Mutating a nanobody against a UPF0102 protein

The target is UPF0102 protein A2218_11480, from unclassified Elusimicrobiota.

Target sequence: MSSSDLGRLAEDKAAEYLKTLGYKILDLRWGCPLGELDIVASEGGTMVFVEVRSRSSSSYGFPSETVTKKKQAKVIKAALSYLKAKNLKPEELRFDVIGFTGGAGEPEHIINAFEAGGYTF

Starting nanobody, numbered sequentially along the chain: QVQLVEYGGGSVQAGGYLRLSCVASGSTSNLVIMGWYRQAPGKERELVASIIFDWLTNYADSVKGRFTISRDNAKNTVYLQMNSLKPEDTAVYYCAAIDLYDLEIKYWGQGTQVTVSS

Co-folded model of the target and the binder:
Amino acid sequence: MSSSDLGRLAEDKAAEYLKTLGYKILDLRWGCPLGELDIVASEGGTMVFVEVRSRSSSSYGFPSETVTKKKQAKVIKAALSYLKAKNLKPEELRFDVIGFTGGAGEPEHIINAFEAGGYTF
Amino acid sequence: QVQLVEYGGGSVQAGGYLRLSCVASGSTSNLVIMGWYRQAPGKERELVASIIFDWLTNYADSVKGRFTISRDNAKNTVYLQMNSLKPEDTAVYYCAAIDLYDLEIKYWGQGTQVTVSS
């Protein structure tokens, strides 16, 4: 099984987890020249862009800011491109991170892990 | 290249109102975020309000409920309606914009003075 297959499995698992919480999954693995979006979901009037991370070990180097500023910028650009491409006007945007550690069953879900305004404006 | 020009600054008494406008020209088709900053003498420039596309707004706590940002994409113009003005709102107000493809680059206007007297 390739590393891209393992990443796809993590994304699919995260999407199913979000469905159990009542999120509506709008897209998976959406890409554009400016970046990629792992999961696009909605919760009420909020459009939620979810970055999925997985690690084989639960130790060391899994910081609270698991997404670098450069990666945040790419996700934000991709999210804004998504809204423009889909002609969508959500009431709110939110950027979440879902992490899987080793063989642990439950994902770690960090709601509002970063903000568009904190980087861009 | 993008040029931003502010209009509508001036002097007004406390409790009054002003409406600023900022007209963008040049390569404007992908200006995704526009907004207003202000800088009072001796202070750092601070964000007042921003708008993503033409509906996603954000405001500094000090102006919430008093200021309203809006944008007319057809005219490439962003507005700041300033109501219930206070002497603390006295500053040079700057328009700013960001192109979707160049999020690292922020365009600035020349600024317009707003003076609120007691």

All structures and binding outcomes here are computed predictions, and none has been measured in an assay.

The first mutant has aspartate in place of the binder's Ile98, a CDR3 residue that rests against the target's Thr120 and Phe121. With this mutation, binding is likely to be better. Asp98 forms a salt bridge with the target's Lys77 and a hydrogen bond to its Tyr119, so the carboxylate probably satisfies polar partners that isoleucine cannot. Elsewhere, the binder's Ile33 and Ile52 gain contact with the target's Leu80, while its Asp54 loses a salt bridge to the target's Lys89. This mutant becomes the parent sequence.

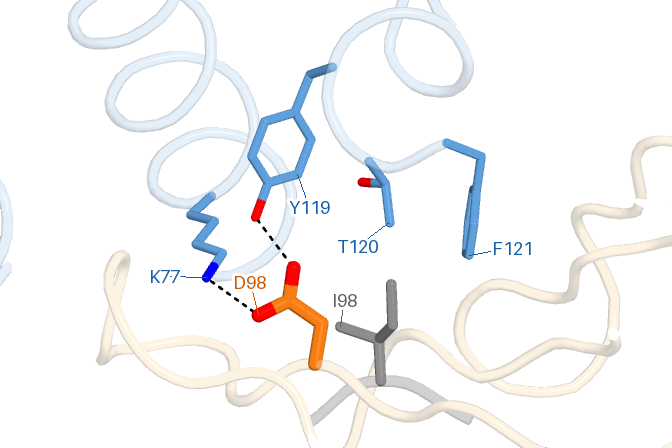
Aspartate (orange) in place of Ile98 (gray), with the target's Lys77, Tyr119, Thr120 and Phe121 in blue. Only one of the repeated predictions is pictured each time, with dashes for its possible hydrogen bonds; some don't hold up in repeat predictions, and the text doesn't count them.

Next comes isoleucine in place of Tyr101, whose CDR3 ring touches the target's Pro33 and Leu34 and hydrogen-bonds to its Ser81. If this mutation is applied, predicted binding goes down. Ile101 only grazes Leu34, and the binder's Leu100 also loses contact with Ser81, though these losses alone may not be the cause. The parent sequence is kept.

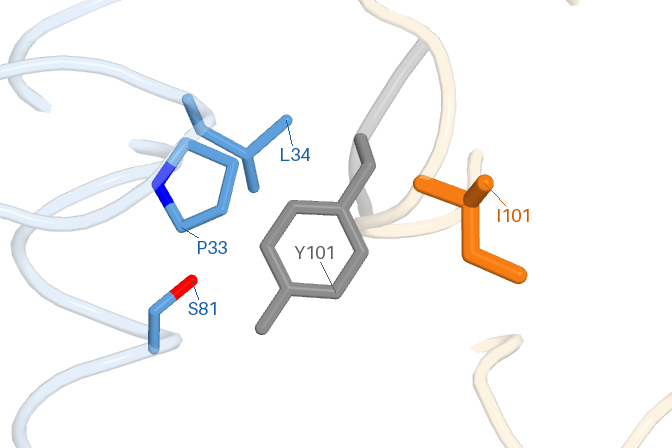
Isoleucine in place of Tyr101, with the target's Pro33, Leu34 and Ser81.

Another mutant puts asparagine in place of the same Tyr101. It is predicted to bind more strongly than the parent sequence. Asn101 gives up the same contacts as isoleucine did, so those cannot explain the opposite outcomes. A small polar side chain may suit a position left largely in water, and the backbone of the binder's Ser29 now hydrogen-bonds to the target's Lys84. Asn101 is carried forward.

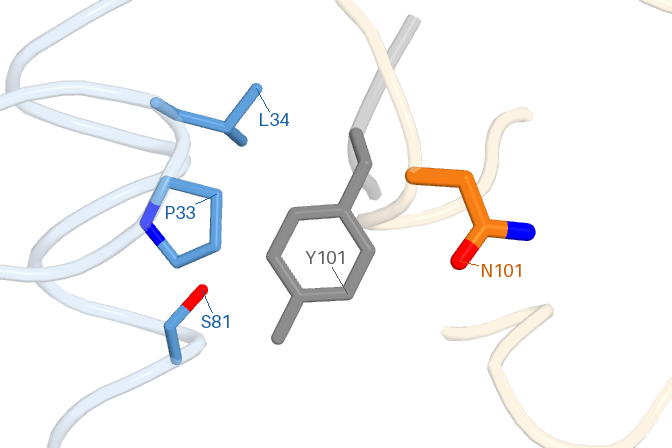
Asparagine in place of Tyr101, with the target's Pro33, Leu34 and Ser81.

Three mutations come together: leucine in place of Ile33, tyrosine in place of Leu56 and glutamate in place of Asp98. In CDR1, Ile33 touches the target's Leu80, Tyr119 and Phe121; in CDR2, Leu56 touches its Leu93; and Asp98 pairs with its Lys77. Binding is likely to be far poorer. Tyr56 adds contacts around Leu93, but Leu33 keeps only Tyr119 and the longer Glu98 loses the salt bridge. Either loss could matter, and all three mutations are dropped.

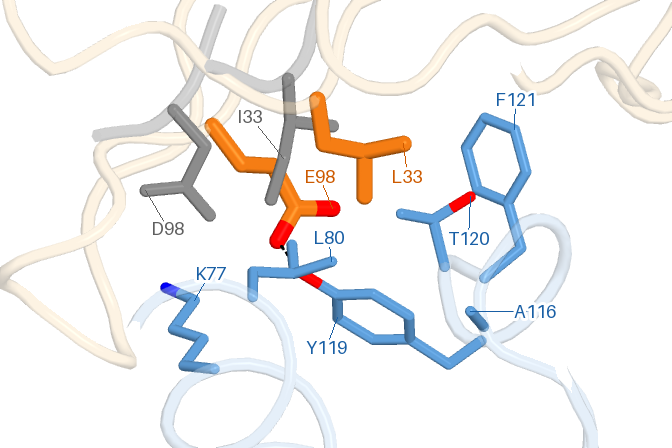
Glutamate in place of Asp98 and leucine in place of Ile33, with the target's Lys77, Leu80, Tyr119 and Phe121.

Now take lysine in place of Asp102, a CDR3 residue whose backbone hydrogen-bonds to the target's Lys77. Computed binding goes down. The backbone bond survives, so the contacts offer no explanation, but a positive charge near Lys77 is plausibly unfavorable. Asp102 stays.

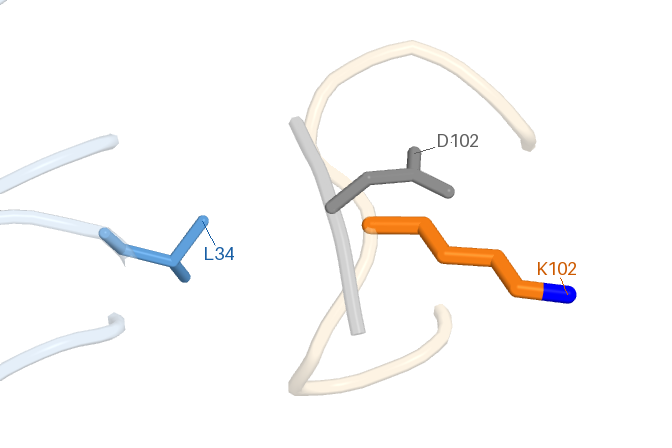
Lysine in place of Asp102, with the target's Leu34.

The next mutation is leucine in place of Val32, a CDR1 residue in faint contact with the target's Leu80. This mutant is expected to bind much more weakly than the parent sequence. Leu32 sits more fully against Leu80, but the binder's Ser29 and Asn30 both lose their hydrogen bonds to the target's Lys84. The extra bulk probably nudges the loop out of position, and Val32 is retained.

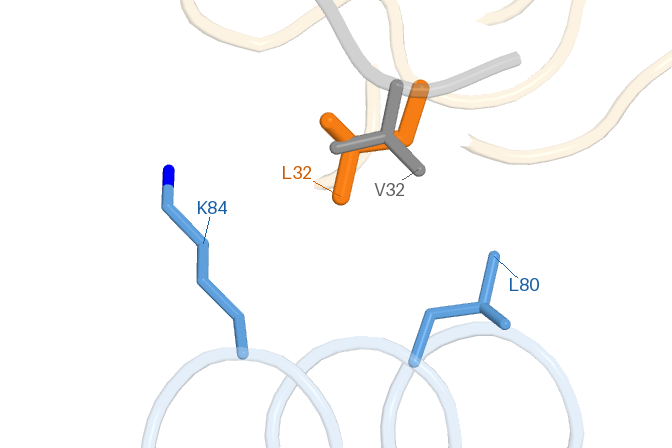
Leucine in place of Val32, with the target's Leu80 and Lys84.

Consider methionine in place of Ile33, which spans the target's Leu80, Tyr119 and Phe121. Binding is likely to be far poorer. Met33 reaches only Tyr119, and CDR1 again loses its hydrogen bonds to the target's Lys84. Since leucine also lost contacts here, isoleucine's compact shape, branched close to the backbone, seems to matter more than hydrophobicity alone. Ile33 stays.

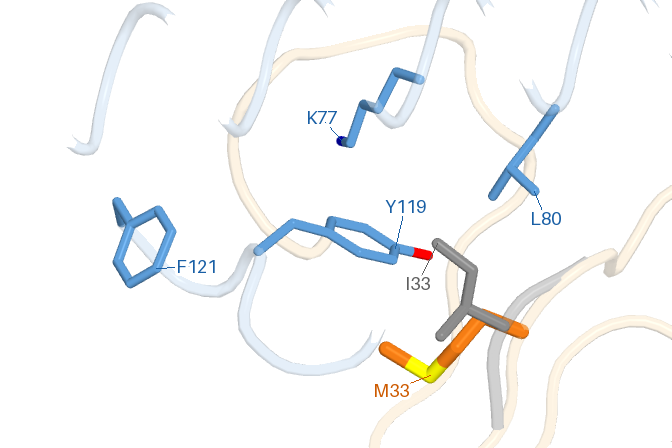
Methionine in place of Ile33, with the target's Lys77, Leu80, Tyr119 and Phe121.

Another mutant combines arginine in place of Ser29, leucine in place of Ile33 and tyrosine in place of Phe53. Ser29 bonds to the target's Lys84, Ile33 bridges its Leu80 and aromatic residues, and Phe53 in CDR2 lies along its helix at Leu80, Leu83 and Lys84. Predicted binding goes down sharply. The nanobody shifts, leaving Arg29 and Leu33 without stable contacts, while Tyr53 hydrogen-bonds to the Leu80 backbone but leaves Leu83. Position 33 is a suspect, although the mutations cannot be separated. None is kept.

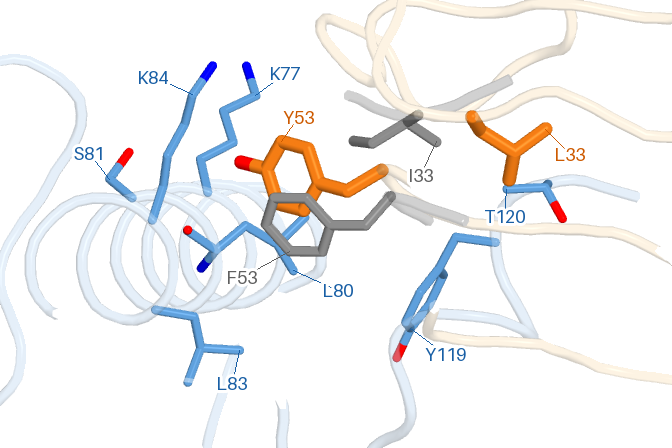
Tyrosine in place of Phe53 and leucine in place of Ile33, with the target's Leu80, Leu83, Lys84 and Tyr119.

The following mutant has isoleucine in place of Ser50, isoleucine in place of Leu56 and asparagine in place of Leu103. Ser50 in CDR2 just brushes the target's Gly117, Leu56 touches its Leu93, and Leu103 in CDR3 lies against its Lys74 and Lys77. This binder is predicted to bind more strongly than the parent sequence. Ile50 covers Gly117, Tyr119 and Phe121, Ile56 keeps Leu93, and Asn103 hydrogen-bonds to the backbone of the target's Leu34. Both the added nonpolar packing and the new bond could contribute. All three mutations enter the parent sequence.

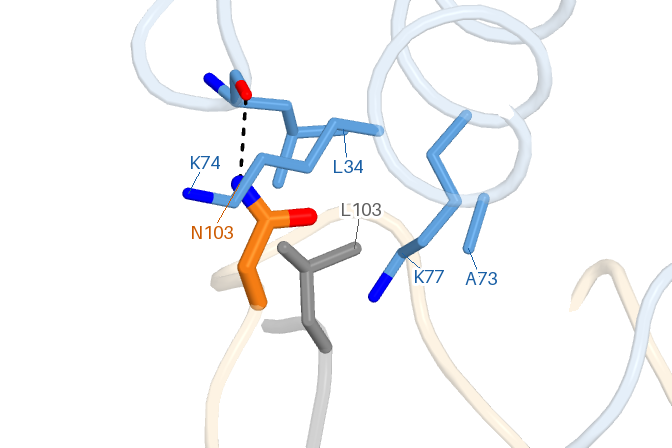
Asparagine in place of Leu103, with the target's Leu34, Ala73, Lys74 and Lys77.

Next are tryptophan in place of Ile33, isoleucine in place of Trp55 and tyrosine in place of Ala96. Ile33 and the CDR3 residue Ala96 both touch the target's Phe121, while Trp55 in CDR2 covers its Lys89, Pro90 and Leu93. Binding is likely to be far poorer. No reliable bound arrangement emerges, so new contacts cannot be read. Crowding near Phe121 and removal of the broad Trp55 ring are both possible causes. The parent sequence stands.

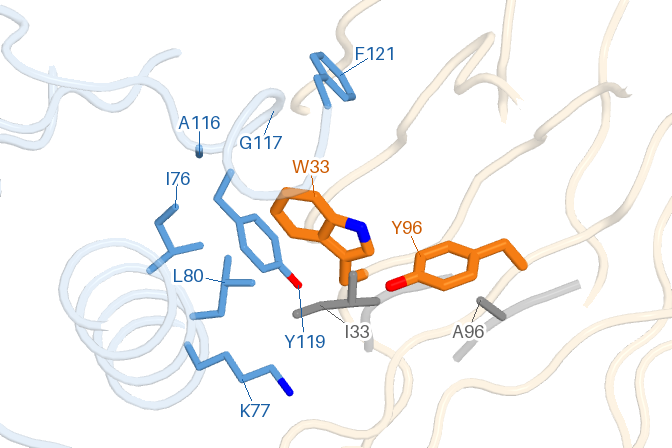
Tryptophan in place of Ile33 and tyrosine in place of Ala96, with the target's Leu80, Tyr119 and Phe121.

Now combine phenylalanine in place of Gly35, leucine in place of Ile56 and threonine in place of Asn58. Gly35 in CDR1 skims the target's Phe121, Ile56 touches its Leu93, and Asn58 in CDR2 hydrogen-bonds to its Gly117 backbone. Computed binding falls steeply. Phe35 meets the target's Tyr119 and Leu56 keeps Leu93, but Thr58 finds no lasting partner. The nanobody moves, and its framework Tyr37 loses a hydrogen bond to the Phe121 backbone. The new ring may crowd this site, though its effect is not isolated. These mutations are discarded.

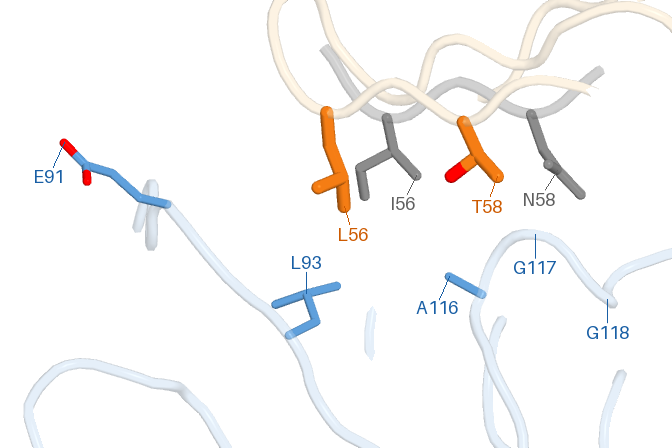
Leucine in place of Ile56 and threonine in place of Asn58, with the target's Leu93, Ala116, Gly117 and Gly118.

The next mutant carries valine in place of Leu100, a CDR3 residue touching the target's Leu34, Lys77 and Leu80. It is expected to bind more weakly than the parent sequence. Val100 contacts Leu80 and Ser81 on the target helix but loses Leu34 and Lys77, probably because it is too short to span them. Leu100 stays.

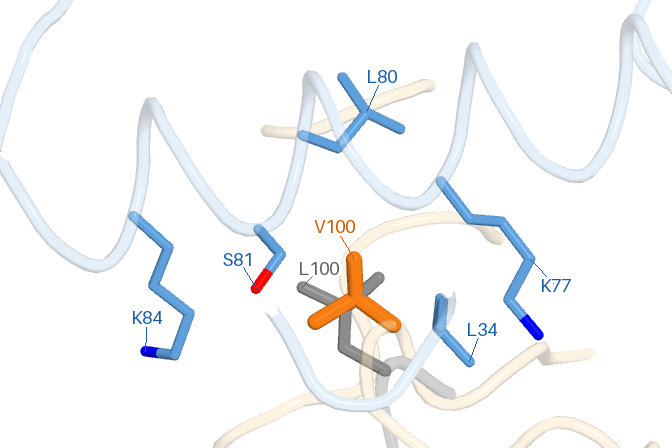
Valine in place of Leu100, with the target's Leu34, Lys77, Leu80 and Ser81.

Take tyrosine in place of Ala97, a CDR3 residue at the fringe of the target's Phe121. Binding is likely to be much poorer. Tyr97 makes no better contact, and the binder's Ile50 loses the target's Gly117. That hardly explains so large an effect, but the ring may disturb the base of CDR3. Ala97 is retained.

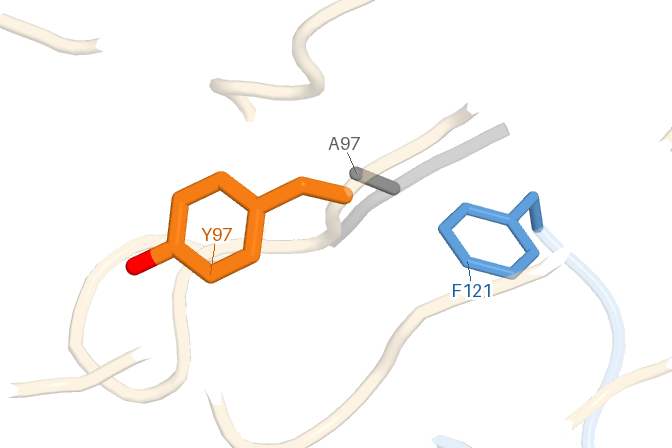
Tyrosine in place of Ala97, with the target's Phe121.

Then comes asparagine in place of Asp99, whose CDR3 backbone hydrogen-bonds to the target's Lys77. Predicted binding stays about flat. Asn99 makes the same bond, suggesting that the side chain's charge matters little here. The parent sequence keeps Asp99.

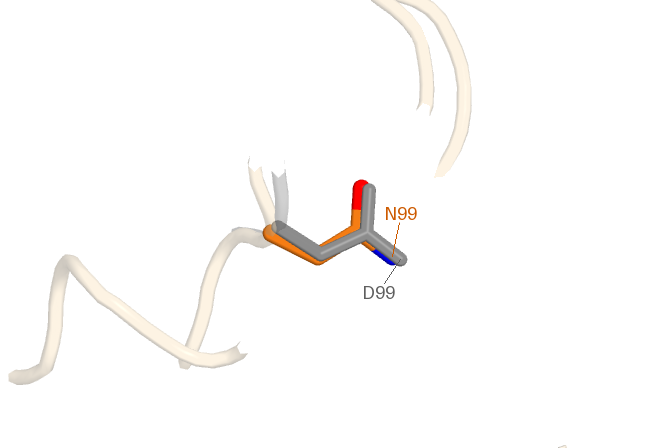
Asparagine in place of Asp99, with no target residue near enough to be drawn.

Another mutant has tryptophan in place of Asp98, which bonds to the target's Lys77 and Tyr119 and touches its Phe121. It is predicted to bind far more weakly than the parent sequence. Trp98 only leans on Tyr119, and the binder's Tyr37 and Ile50 lose contacts too. Together with the isoleucine and glutamate results, this suggests that the site suits a short acidic side chain. Asp98 stays.

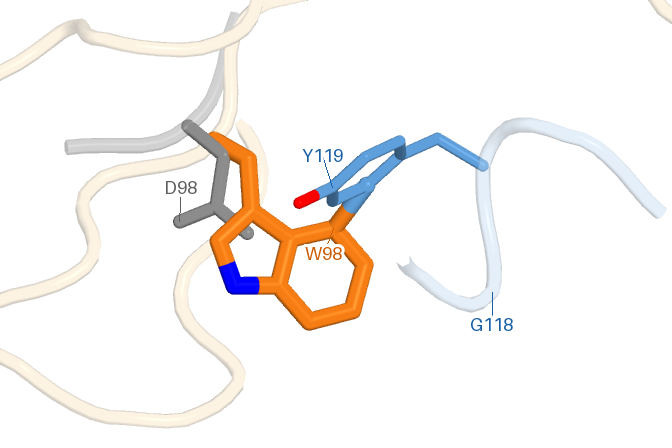
Tryptophan in place of Asp98, with the parent laid onto the mutant's pose beside the target's Gly118 and Tyr119.

Consider glutamate in place of Asn103, which touches the target's Leu34 and hydrogen-bonds to its backbone. Binding is likely to be poorer. Glu103 leaves Leu34 for a salt bridge with the target's Lys74. An ion pair with a flexible surface lysine may be worth less than the contacts it replaces, and Asn103 is kept.

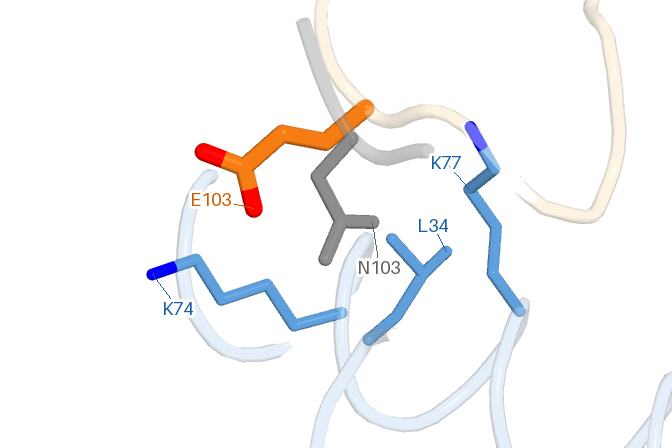
Glutamate in place of Asn103, with the target's Leu34, Lys74 and Lys77.

The next mutation restores serine in place of Ile50, which lies across the target's Gly117, Tyr119 and Phe121. Computed binding drops sharply. Ser50 merely brushes Gly117, probably leaving a gap beside the aromatic rings. This single reversal indicates that Ile50 is important in the current parent, without settling what Ile56 and Asn103 added alongside it. Ile50 stays.

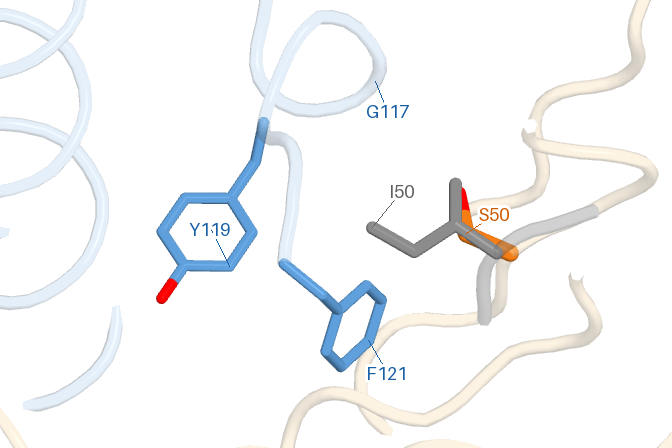
Serine in place of Ile50, with the target's Gly117, Tyr119 and Phe121.

The best design overall has isoleucine in place of both Ser50 and Leu56, aspartate in place of Ile98, and asparagine in place of both Tyr101 and Leu103. Its interface is confidently modelled, and it is predicted to bind far better than the starting nanobody.

Final sequence: QVQLVEYGGGSVQAGGYLRLSCVASGSTSNLVIMGWYRQAPGKERELVAIIIFDWITNYADSVKGRFTISRDNAKNTVYLQMNSLKPEDTAVYYCAADDLNDNEIKYWGQGTQVTVSS

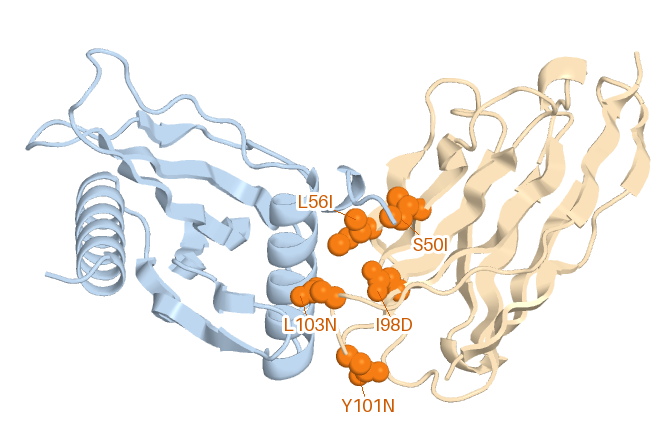
The final complex, with the target pale blue, the binder pale orange and the side chains that differ from the start as orange spheres.

The predictions favor a binder that encloses the target's Tyr119 and Phe121 with well-fitted side chains: isoleucines at 33 and 50, supported by Tyr37 and Trp108 from the framework. They favor a short acid at binder position 98 to engage the target's Lys77 and Tyr119, leucine at 100 to link its Leu34 and Leu80, and asparagine at 101 and 103. Around this core, the binder's Ser29 and Asn30 bond to the target's Lys84, Phe53 lies along the helix, Trp55 and Ile56 cover Leu93, and Asn58 bonds to Gly117, though none of these binder residues is tested alone.

The predictions disfavor extra bulk at binder positions 32, 97 and 98, reshaping Ile33, shrinking Ile50 or Leu100, and placing isoleucine at 101, lysine at 102 or glutamate at 103. Against this target, a new contact appears to be of little use when it displaces those that already hold the loops in place.